# Variants of an antibody Fv against a carboxymuconolactone decarboxylase-like protein

The surface covered by the binder consisted of several helices and adjoining loops, where small hydrophobic side chains lay among charged ones. It belonged to a bacterial carboxymuconolactone decarboxylase-like domain-containing protein, and the binder was an antibody Fv. All structures and binding effects described here were predicted, and none was measured.

Target sequence: MAEQPTWIQQLQQRTPQFAESYLAQRENILKDGAIPAKYKILMTMIVDAITAHPDGCANIANRARAAGASEAEINEAVEVAYLFGGTPALVTAVNAFRTS

Starting Fv: VH: EVQLLESGGGLVQPGGSLRLSCAASGFTLDNSLLSWVRQAPGKGLEWVSSIFLFDGYSYYADSVKGRFTISRDNSKNTLYLQMNSLRAEDTAVYYCARDTLDEDNKYYGLGVWGQGTTVTVSS VL: QAVLTQPASLSASPGASASLTCTLRSGINVGDRFIYWYQQKPGSPPQYLLRYHSDSEKQQGSGVPSRFSGSKDASANAGILLISGLQSEDEADYYCMIIQYPYKVFGGGTKLTVL

Predicted starting complex, target first:
């Protein structure tokens, strides 16, 4: 079975100049700055939880871990998602806890 | 058993190109963060590049940005580092590493390392 | 200013303890970071030892003896690798690392000699 291209790969294929601009902006926005990168990534996790994308939330949580987020910090981000997104956001945000 | 095996190192002149490979066994690439780390002779460790294999998003050290490209071929379970415009300061042992600490990709860090492949850039 | 500073060398006796420090530069708070530790013996690749954020947020590498442990000295803005009960095979280079996304940043390394 052929691997399906990612949305980034599709963007790079269809609109390469825009994709290059987007990826440069993404790196600049998410890198360590006045706010450490791990926290900016957790902010994107909260937004994804509110839009009810459970696989997206799990992947973003792993990106935050790769950027140095602790489990305690991830737990607090899940609580923030609940506070402003209610129970539906909480149900999505617990995908950040994925365990084996 | 999880193993990483680098290849493709060698002697190259400044300005030249070289492609390193990292063959993975004992796991599939598709859910991992993988990294290249290098060590110049008698020097410390320097991170070079990483790729998040789920979506192919990649990152580079400033010293190699624009010259090196990390990529993958899932059908061959292989990670690549394309190195262009090589300079003498790129001379090093290049290690491939799995940037996860556990089988479930829950914890990140350079947990499994290959044996390295040597790149020498000299005129 | 280096992001991470490690002493170049350290000597300690067999059976004693060694305390290896990894000092973060001003502007980066050790309390906010996992500190990663790697061991490298001559002719071999580095090996992951452990990472430490707090006593409740830490991970030991597979097969790494419990005599290796991590901690922090907040007043010195430093991560610490403690090796107790030193053995001759602990003689190696030790690197600390932090993540400064998108970068991974290593210290210069400490050569530990067991005499």
């Amino acid at each position: 079975m052929a691997e399906q291209p990612t949305w980034i790969q599709q963007l790079q294929q269809r609109t390469p100049q825009f994709a290059e601009s987007y990826l440069a902006q993404r790196e600049n926005i998410l890198k360590d700055g006045a706010i450490p990168a791990k926290y900016k990534i957790l902010m994107t996790m909260i937004v994804d939880a509110i839009t009810a994308h459970p696989d997206g939330c799990a992947n973003i949580a792993n990106r935050a871990r790769a950027a140095g987020a602790s489990e305690a910090e991830i737990n607090e981000a899940v609580e923030v998602a609940y506070l402003f997104g209610g129970t539906p956001a909480l149900v999505t945000a617990v995908n950040a806890f994925r365990t084996s | 058993e999880v193993q990483l095996l680098e290849s493709g190192g060698g002697l190259v002149q400044p300005g030249g190109s070289l492609r390193l490979s990292c063959a993975a066994s004992g796991f599939t690439l598709d859910n991992s963060l993988l990294s290249w780390v290098r060590q110049a002779p008698g020097k410390g460790l320097e991170w070079v590049s990483s790729i998040f294999l789920f979506d192919g998003y990649s990152y580079y050290a400033d010293s190699v940005k624009g010259r090196f490209t990390i990529s993958r071929d899932n059908s061959k379970n292989t990670l690549y580092l394309q190195m262009n415009s090589l300079r003498a300061e790129d001379t090093a042992v290049y290690y491939c590493a799995r940037d996860t600490l556990d089988e479930d990709n829950k914890y990140y860090g350079l947990g499994v390392w290959g044996q390295g492949t040597t790149v020498t850039v000299s005129s | 200013q280096a992001v991470l500073t490690q002493p170049a060398s350290l000597s300690a006796s067999p059976g004693a303890s060694a305390s290896l420090t990894c000092t973060l530069r001003s502007g980066i708070n050790v309390g906010d970071r996992f500190i990663y530790w790697y061991q490298q013996k001559p002719g071999s690749p580095p090996q992951y030892l452990l990472r430490y954020h707090s006593d409740s947020e830490k991970q030991q590498g597979s097969g790494v003896p419990s005599r290796f442990s991590g901690s922090k000295d907040a007043s010195a803005n430093a991560g610490i690798l403690l090796i107790s009960g030193l053995q001759s095979e602990d003689e190696a280079d030790y690197y600390c690392m932090i993540i400064q996304y998108p970068y991974k940043v290593f210290g210069g390394g400490t050569k530990l000699t067991v005499l």

The prefixes H: and L: mark the binder's heavy and light chains, and residues without a prefix belong to the target. Numbering is sequential along each chain. Each step was made from, and compared with, the parent sequence, meaning the highest-ranked design up to that point.

## The light-chain loops and CDR-H3

Step 1 combined H:Y108I with L:D32R, and predicted affinity decreased. In the parent sequence, H:Y108 of CDR-H3 rested against R65 and A66, while L:D32 of CDR-L1 formed a backbone hydrogen bond with K38. The variant could not be placed reliably on the target. Loss of the aromatic ring or a new positive charge near K38 may have been responsible, and neither change was kept.

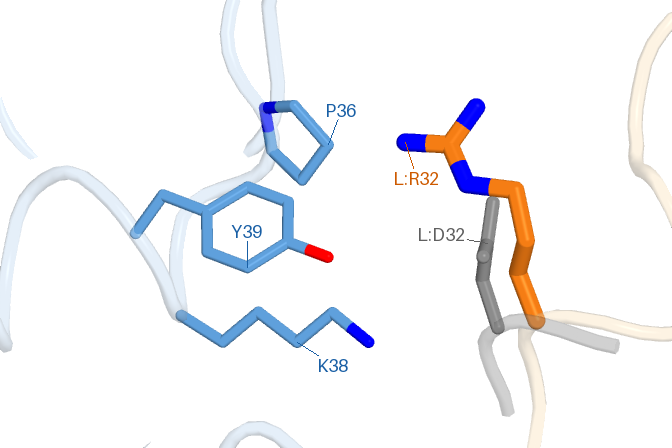
L:D32R beside P36, K38 and Y39, with the old side chain in gray, the new one in orange and target residues in blue. Each close-up shows one of several predicted models, with close polar atoms joined by dashes; the text goes by what most predictions agree on, which may be fewer bonds.

In step 2, L:H53N left predicted affinity essentially unchanged. The CDR-L2 histidine had packed against S70, which the smaller asparagine only grazed. That contact apparently contributed little, and the parent sequence was retained.

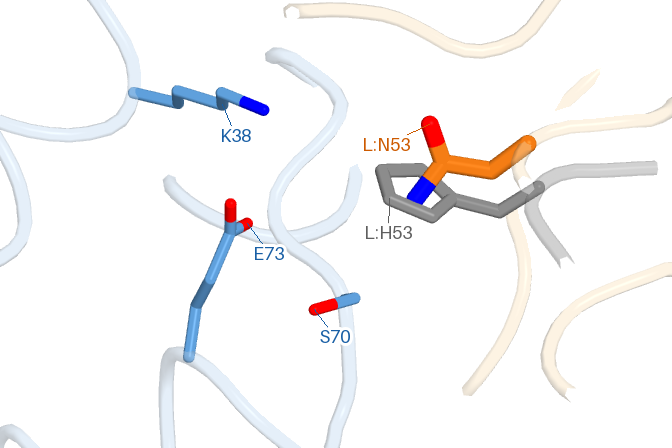
L:H53N with target residues K38, S70 and E73.

Step 3 introduced L:Q100H in CDR-L3, with no appreciable effect on predicted affinity. Histidine kept the glutamine's packing against target D32 and added a hydrogen bond to it, while L:Y101 gained contacts with K31 and D32. New hydrogen bonds often do little more than replace those made with water, which may explain the result. The change was not adopted.

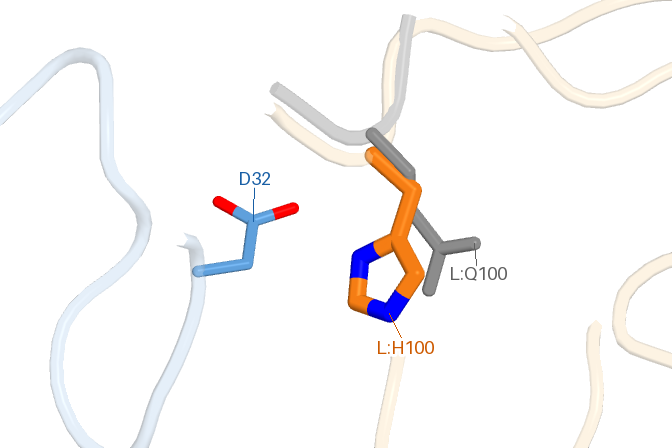
L:Q100H beside target D32.

## CDR-H2 and CDR-L3 around R63

With H:F54D in step 4, predicted affinity increased. The CDR-H2 phenylalanine had made only marginal contact with N59, whereas aspartate formed a salt bridge with R63, already a partner of H:D55. Elsewhere, H:D55 reached T6, H:K106 reached E71 and L:E57 gained a hydrogen bond to S70, although H:Y57 lost its bond to R26. Trading a poorly used hydrophobic ring for a complementary charge probably accounted for the gain. This variant became the parent sequence.

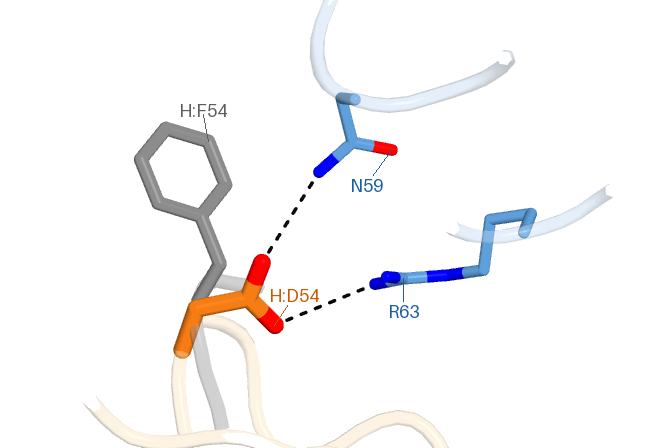
H:F54D with target residues N59 and R63.

Step 5 brought together H:Y57L, L:P102F and L:Y103L and produced a large increase in predicted affinity. In CDR-L3, proline had lain against K31, but phenylalanine contacted I41, R63, A66 and A67, whose aliphatic portions offered a plausible seat for a ring. H:L57 kept the tyrosine's contact with L23 and added I8. Neither residue at L:103 engaged the target steadily.

The added nonpolar packing seemingly outweighed several losses, including the bond between the backbones of L:Y101 and target D32. This step alone could not apportion the gain, and all three changes were carried forward.

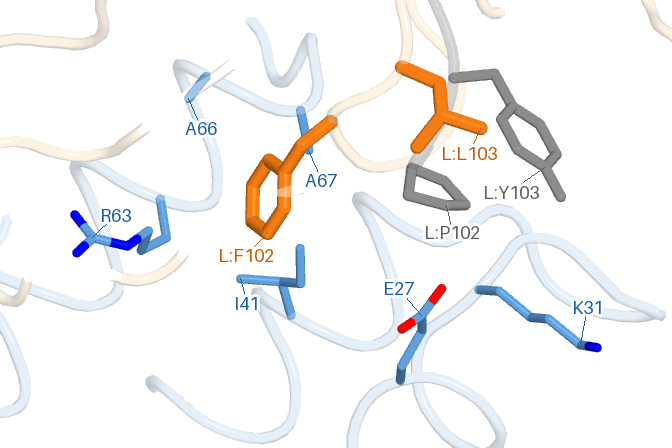
L:P102F and L:Y103L with E27, K31, I41, R63, A66 and A67.

Step 6 paired H:N31H with H:F52E, and predicted affinity decreased sharply. H:N31 had only brushed S100, whereas H:F52 had packed against R63 and A66. No dependable model of the new complex emerged. Although glutamate might seem a match for R63, it would remove aromatic packing and could bury a charge beside A66, making it the likelier cause. Both changes were discarded.

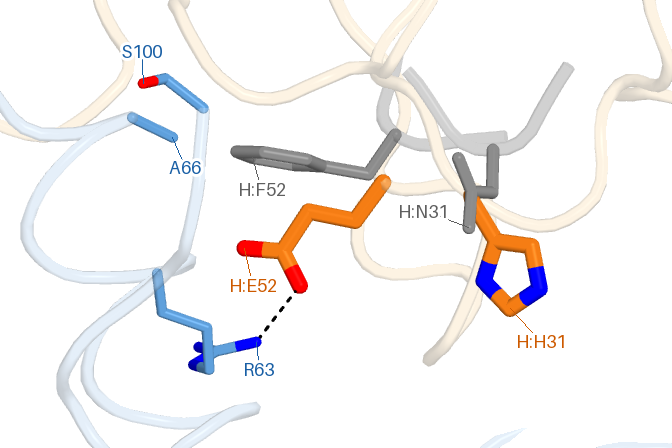
H:N31H and H:F52E with R63, A66 and S100.

The changes H:D55K, H:Y108F and L:D32N in step 7 greatly decreased predicted affinity. H:D55 had contacted T6, made a backbone hydrogen bond with Q9 and paired with R63. H:Y108 had lain on R65 and A66, and L:D32 had bonded to K38. The variant's binding position was uncertain, so repulsion between the lysine and R63 was only a plausible explanation. The parent sequence stayed as it was.

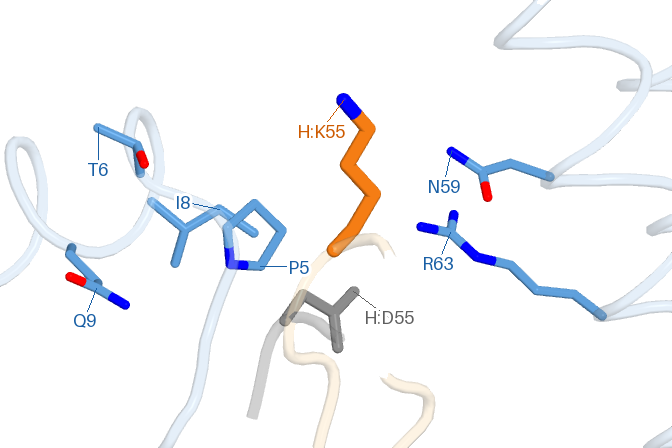
H:D55K among target residues including T6, Q9 and R63.

In step 8, H:D55N, H:Y108F and L:F102Q also gave a large decrease in predicted affinity. Together they removed a charge that had paired with R63, the hydroxyl of the tyrosine beside R65, and the ring seated against I41 and its neighbors. Again no reliable bound arrangement was obtained, leaving the separate effects unresolved, and the set was dropped.

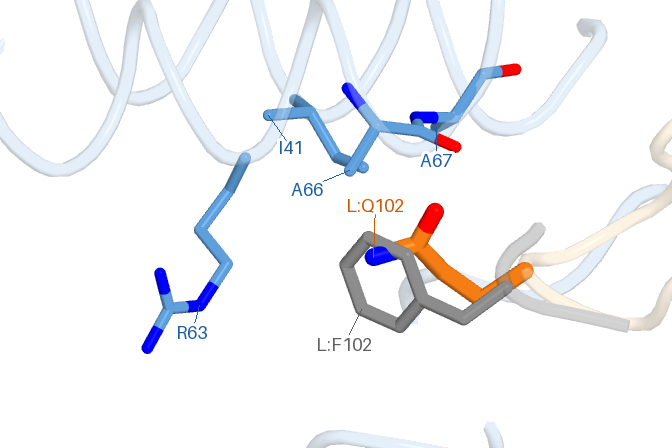
L:F102Q with I41, R63, A66 and A67, shown by laying the variant onto the earlier design's pose.

## Side chains along the N59 to A67 helix

Step 9 made the single change H:L33S in CDR-H1, and predicted affinity decreased steeply. Leucine had scarcely reached A66, and serine had no persistent target contact. H:D55 lost T6 and Q9 but gained a salt bridge with R26, and other contacts shifted in both chains. The direct contacts did not explain so large an effect; the leucine may have supported the surrounding loops. It was retained.

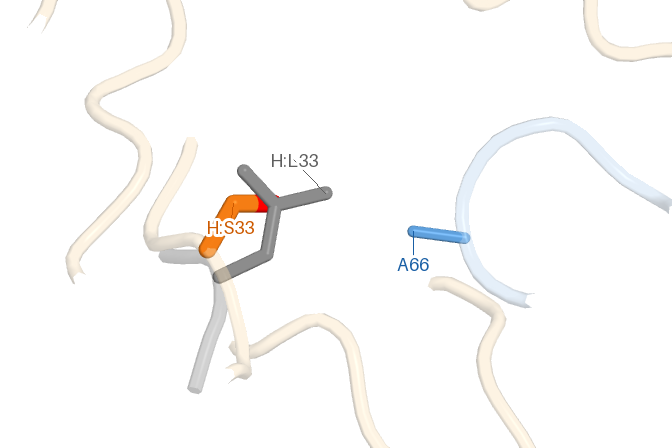
H:L33S beside target A66.

Made alone in step 10, L:F102Q strongly decreased predicted affinity. Glutamine lost I41 and merely skimmed R63, A66 and A67. The bond from H:D55 to Q9 and the salt bridge from L:R33 to target D32 also disappeared. This isolated the importance of the phenylalanine, which stayed in place, and suggested that a flexible polar side chain could not fill its largely nonpolar site.

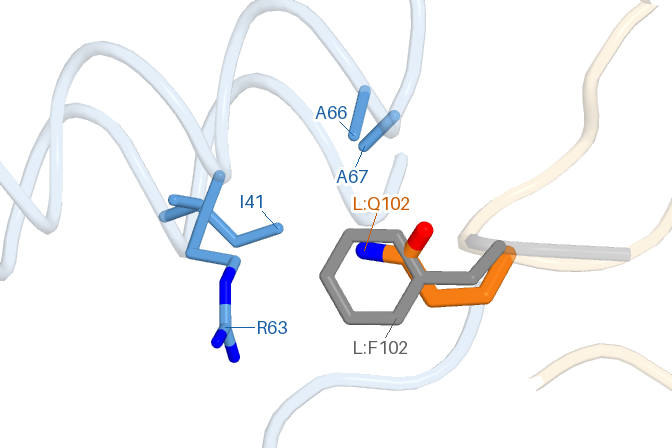
L:F102Q with I41, R63, A66 and A67.

When step 11 combined H:N31Y, H:D54E and L:D32P, predicted affinity decreased. Tyrosine replaced a faint contact with S100 by packing against N59 and N62. Glutamate preserved the R63 salt bridge, and proline preserved the backbone bond to K38. Elsewhere, contacts formed with E27 and S70, while links to Q9, E71 and target D32 were lost. These mixed shifts identified no single cause, and none of the changes was kept.

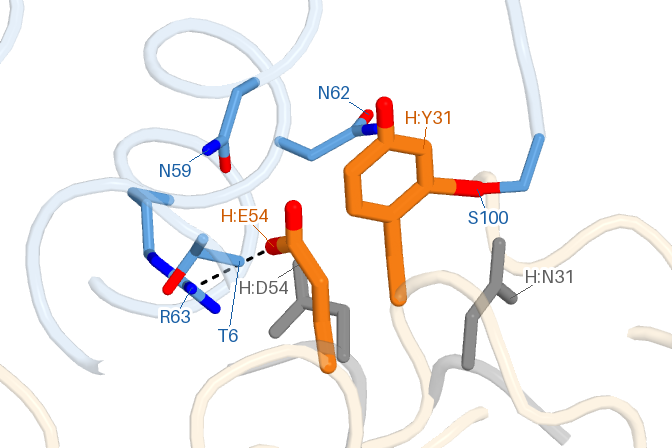
H:D54E and H:N31Y with T6, N59, N62, R63 and S100.

Step 12, H:D54W, led to a decrease in predicted affinity. Tryptophan lay against N59 and R63 but gave up the salt bridge, and H:K106 and L:R33 lost contacts as well. Both aromatic residues tried at H:54 thus ranked below aspartate, suggesting that charge mattered more than bulk there. Aspartate remained.

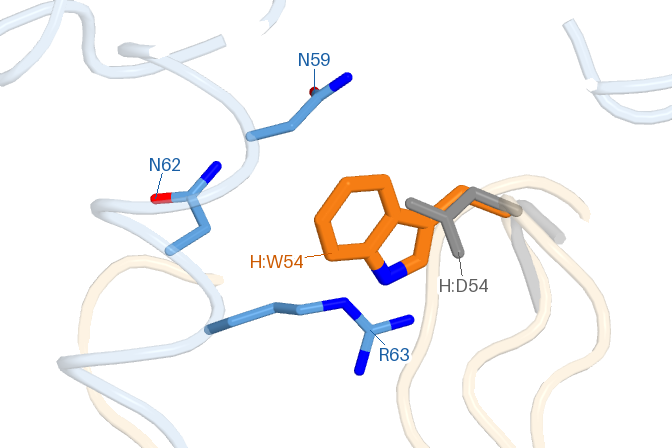
H:D54W with N59, N62 and R63.

## Polar contacts and the CDR-L3 patch

After L:Y101F in step 13, predicted affinity was about the same. Phenylalanine preserved the packing against E27, L30, K31, A37 and I41 but lacked the backbone hydrogen bond with target D32. A salt bridge was lost at L:R33 and another gained between H:K106 and E71. The ring appeared to matter more than its hydroxyl, and the parent sequence kept tyrosine.

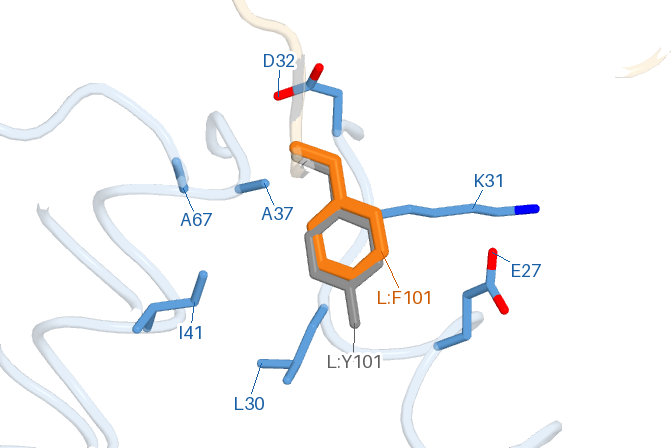
L:Y101F among target residues including E27, L30, K31, A37 and I41.

In step 14, H:D55S decreased predicted affinity. Serine stayed only loosely in touch with T6, Q9 and R63, without the aspartate's packing, backbone bond or salt bridge, and L:E57 lost its hydrogen bond to S70. The change was rejected. A preference for an acid at H:55 would also fit the lysine and asparagine variants of steps 7 and 8.

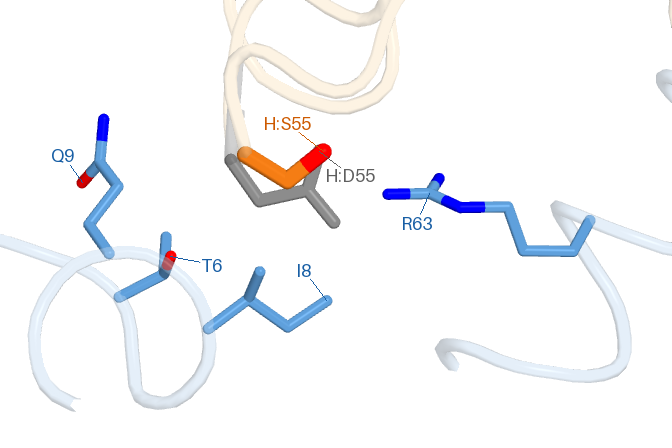
H:D55S with T6, I8, Q9 and R63.

Step 15 comprised H:S58T, L:E57D and L:F102L, and a large decrease in predicted affinity followed. Neither residue at H:58 held a lasting target contact. The shorter acid at L:57 still bonded to S70 but lost its packing and its bonds to the backbone of E71 and A72. Leucine at L:102 covered A66 and A67 but no longer I41 or R63. Reduced reach at either light-chain position could have contributed, and the variant was set aside.

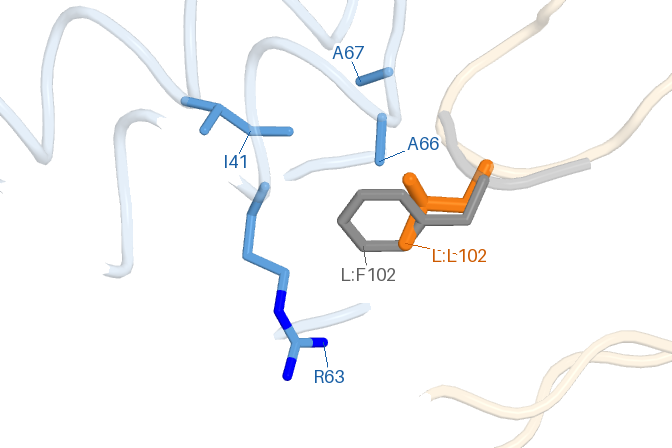
L:F102L with I41, R63, A66 and A67.

Step 16 joined L:H53G with L:L103Y, and predicted affinity increased. Glycine gave up the histidine's tenuous contacts with K38 and E73. The tyrosine, which restored the starting residue, formed a hydrogen bond with E27 where leucine had had no stable partner. H:Y59 also settled against E27 and L:Q100 against target D32, while H:D55 lost T6. Closer engagement of E27 was a plausible cause, although neither change was tested alone. Both entered the parent sequence.

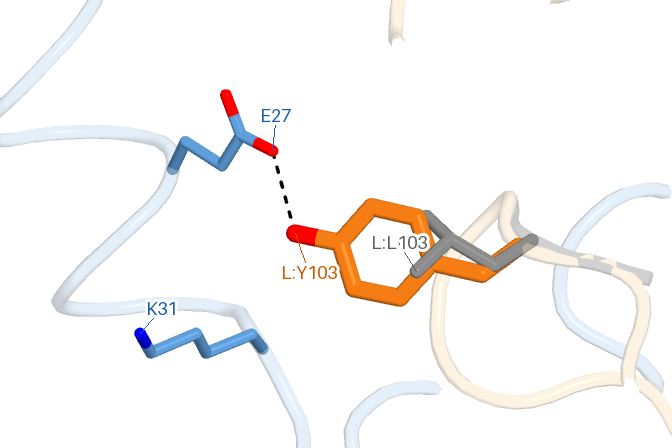
L:L103Y with target residues E27 and K31.

With L:I99N and L:F102M in step 17, predicted affinity decreased. Asparagine kept the isoleucine's contact with A67 and added a hydrogen bond to the backbone of A66. Methionine covered R63, A66 and A67 but, like glutamine and leucine, missed I41. Contacts with E27 and target D32 were also lost. The new bond apparently did not compensate, and neither change was retained.

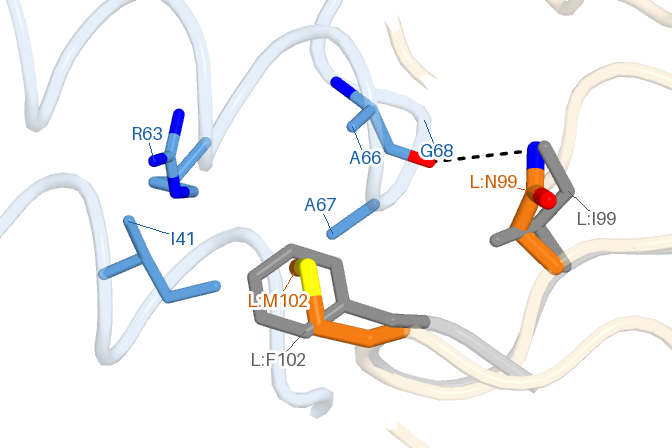
L:F102M and L:I99N with I41, R63, A66, A67 and G68.

## The whole interface

The design from step 16 ranked highest, with a large increase in predicted affinity over the start and a confidently modelled interface. It differed from the starting Fv by H:F54D, H:Y57L, L:H53G and L:P102F.

Final Fv: VH: EVQLLESGGGLVQPGGSLRLSCAASGFTLDNSLLSWVRQAPGKGLEWVSSIFLDDGLSYYADSVKGRFTISRDNSKNTLYLQMNSLRAEDTAVYYCARDTLDEDNKYYGLGVWGQGTTVTVSS VL: QAVLTQPASLSASPGASASLTCTLRSGINVGDRFIYWYQQKPGSPPQYLLRYGSDSEKQQGSGVPSRFSGSKDASANAGILLISGLQSEDEADYYCMIIQYFYKVFGGGTKLTVL

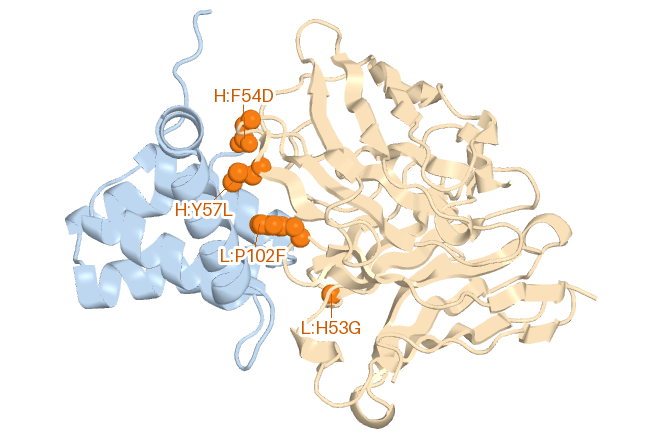
The final complex, with the target in pale blue, the binder in pale orange and side chains that differ from the start as orange spheres.

The predictions favored a binder that met R63 with both charge and packing: aspartates at H:54 and H:55, and phenylalanine at L:102 spanning I41, R63, A66 and A67. They also favored leucine over serine at H:33, despite its slight contact. Either tyrosine or phenylalanine served at L:101, and L:53 and L:100 tolerated the substitutions tried.

Evidence from combined changes was less direct, but supported aromatic residues at H:52 and H:108, leucine at H:57 against I8 and L23, tyrosine at L:103 facing E27, and glutamate at L:57 reaching the backbone of E71 and A72. The predictions argued against nonaromatic replacements at L:102, bulky rings at H:54 and loss of the acid at H:55, and more tentatively against positive charges near R63 or K38.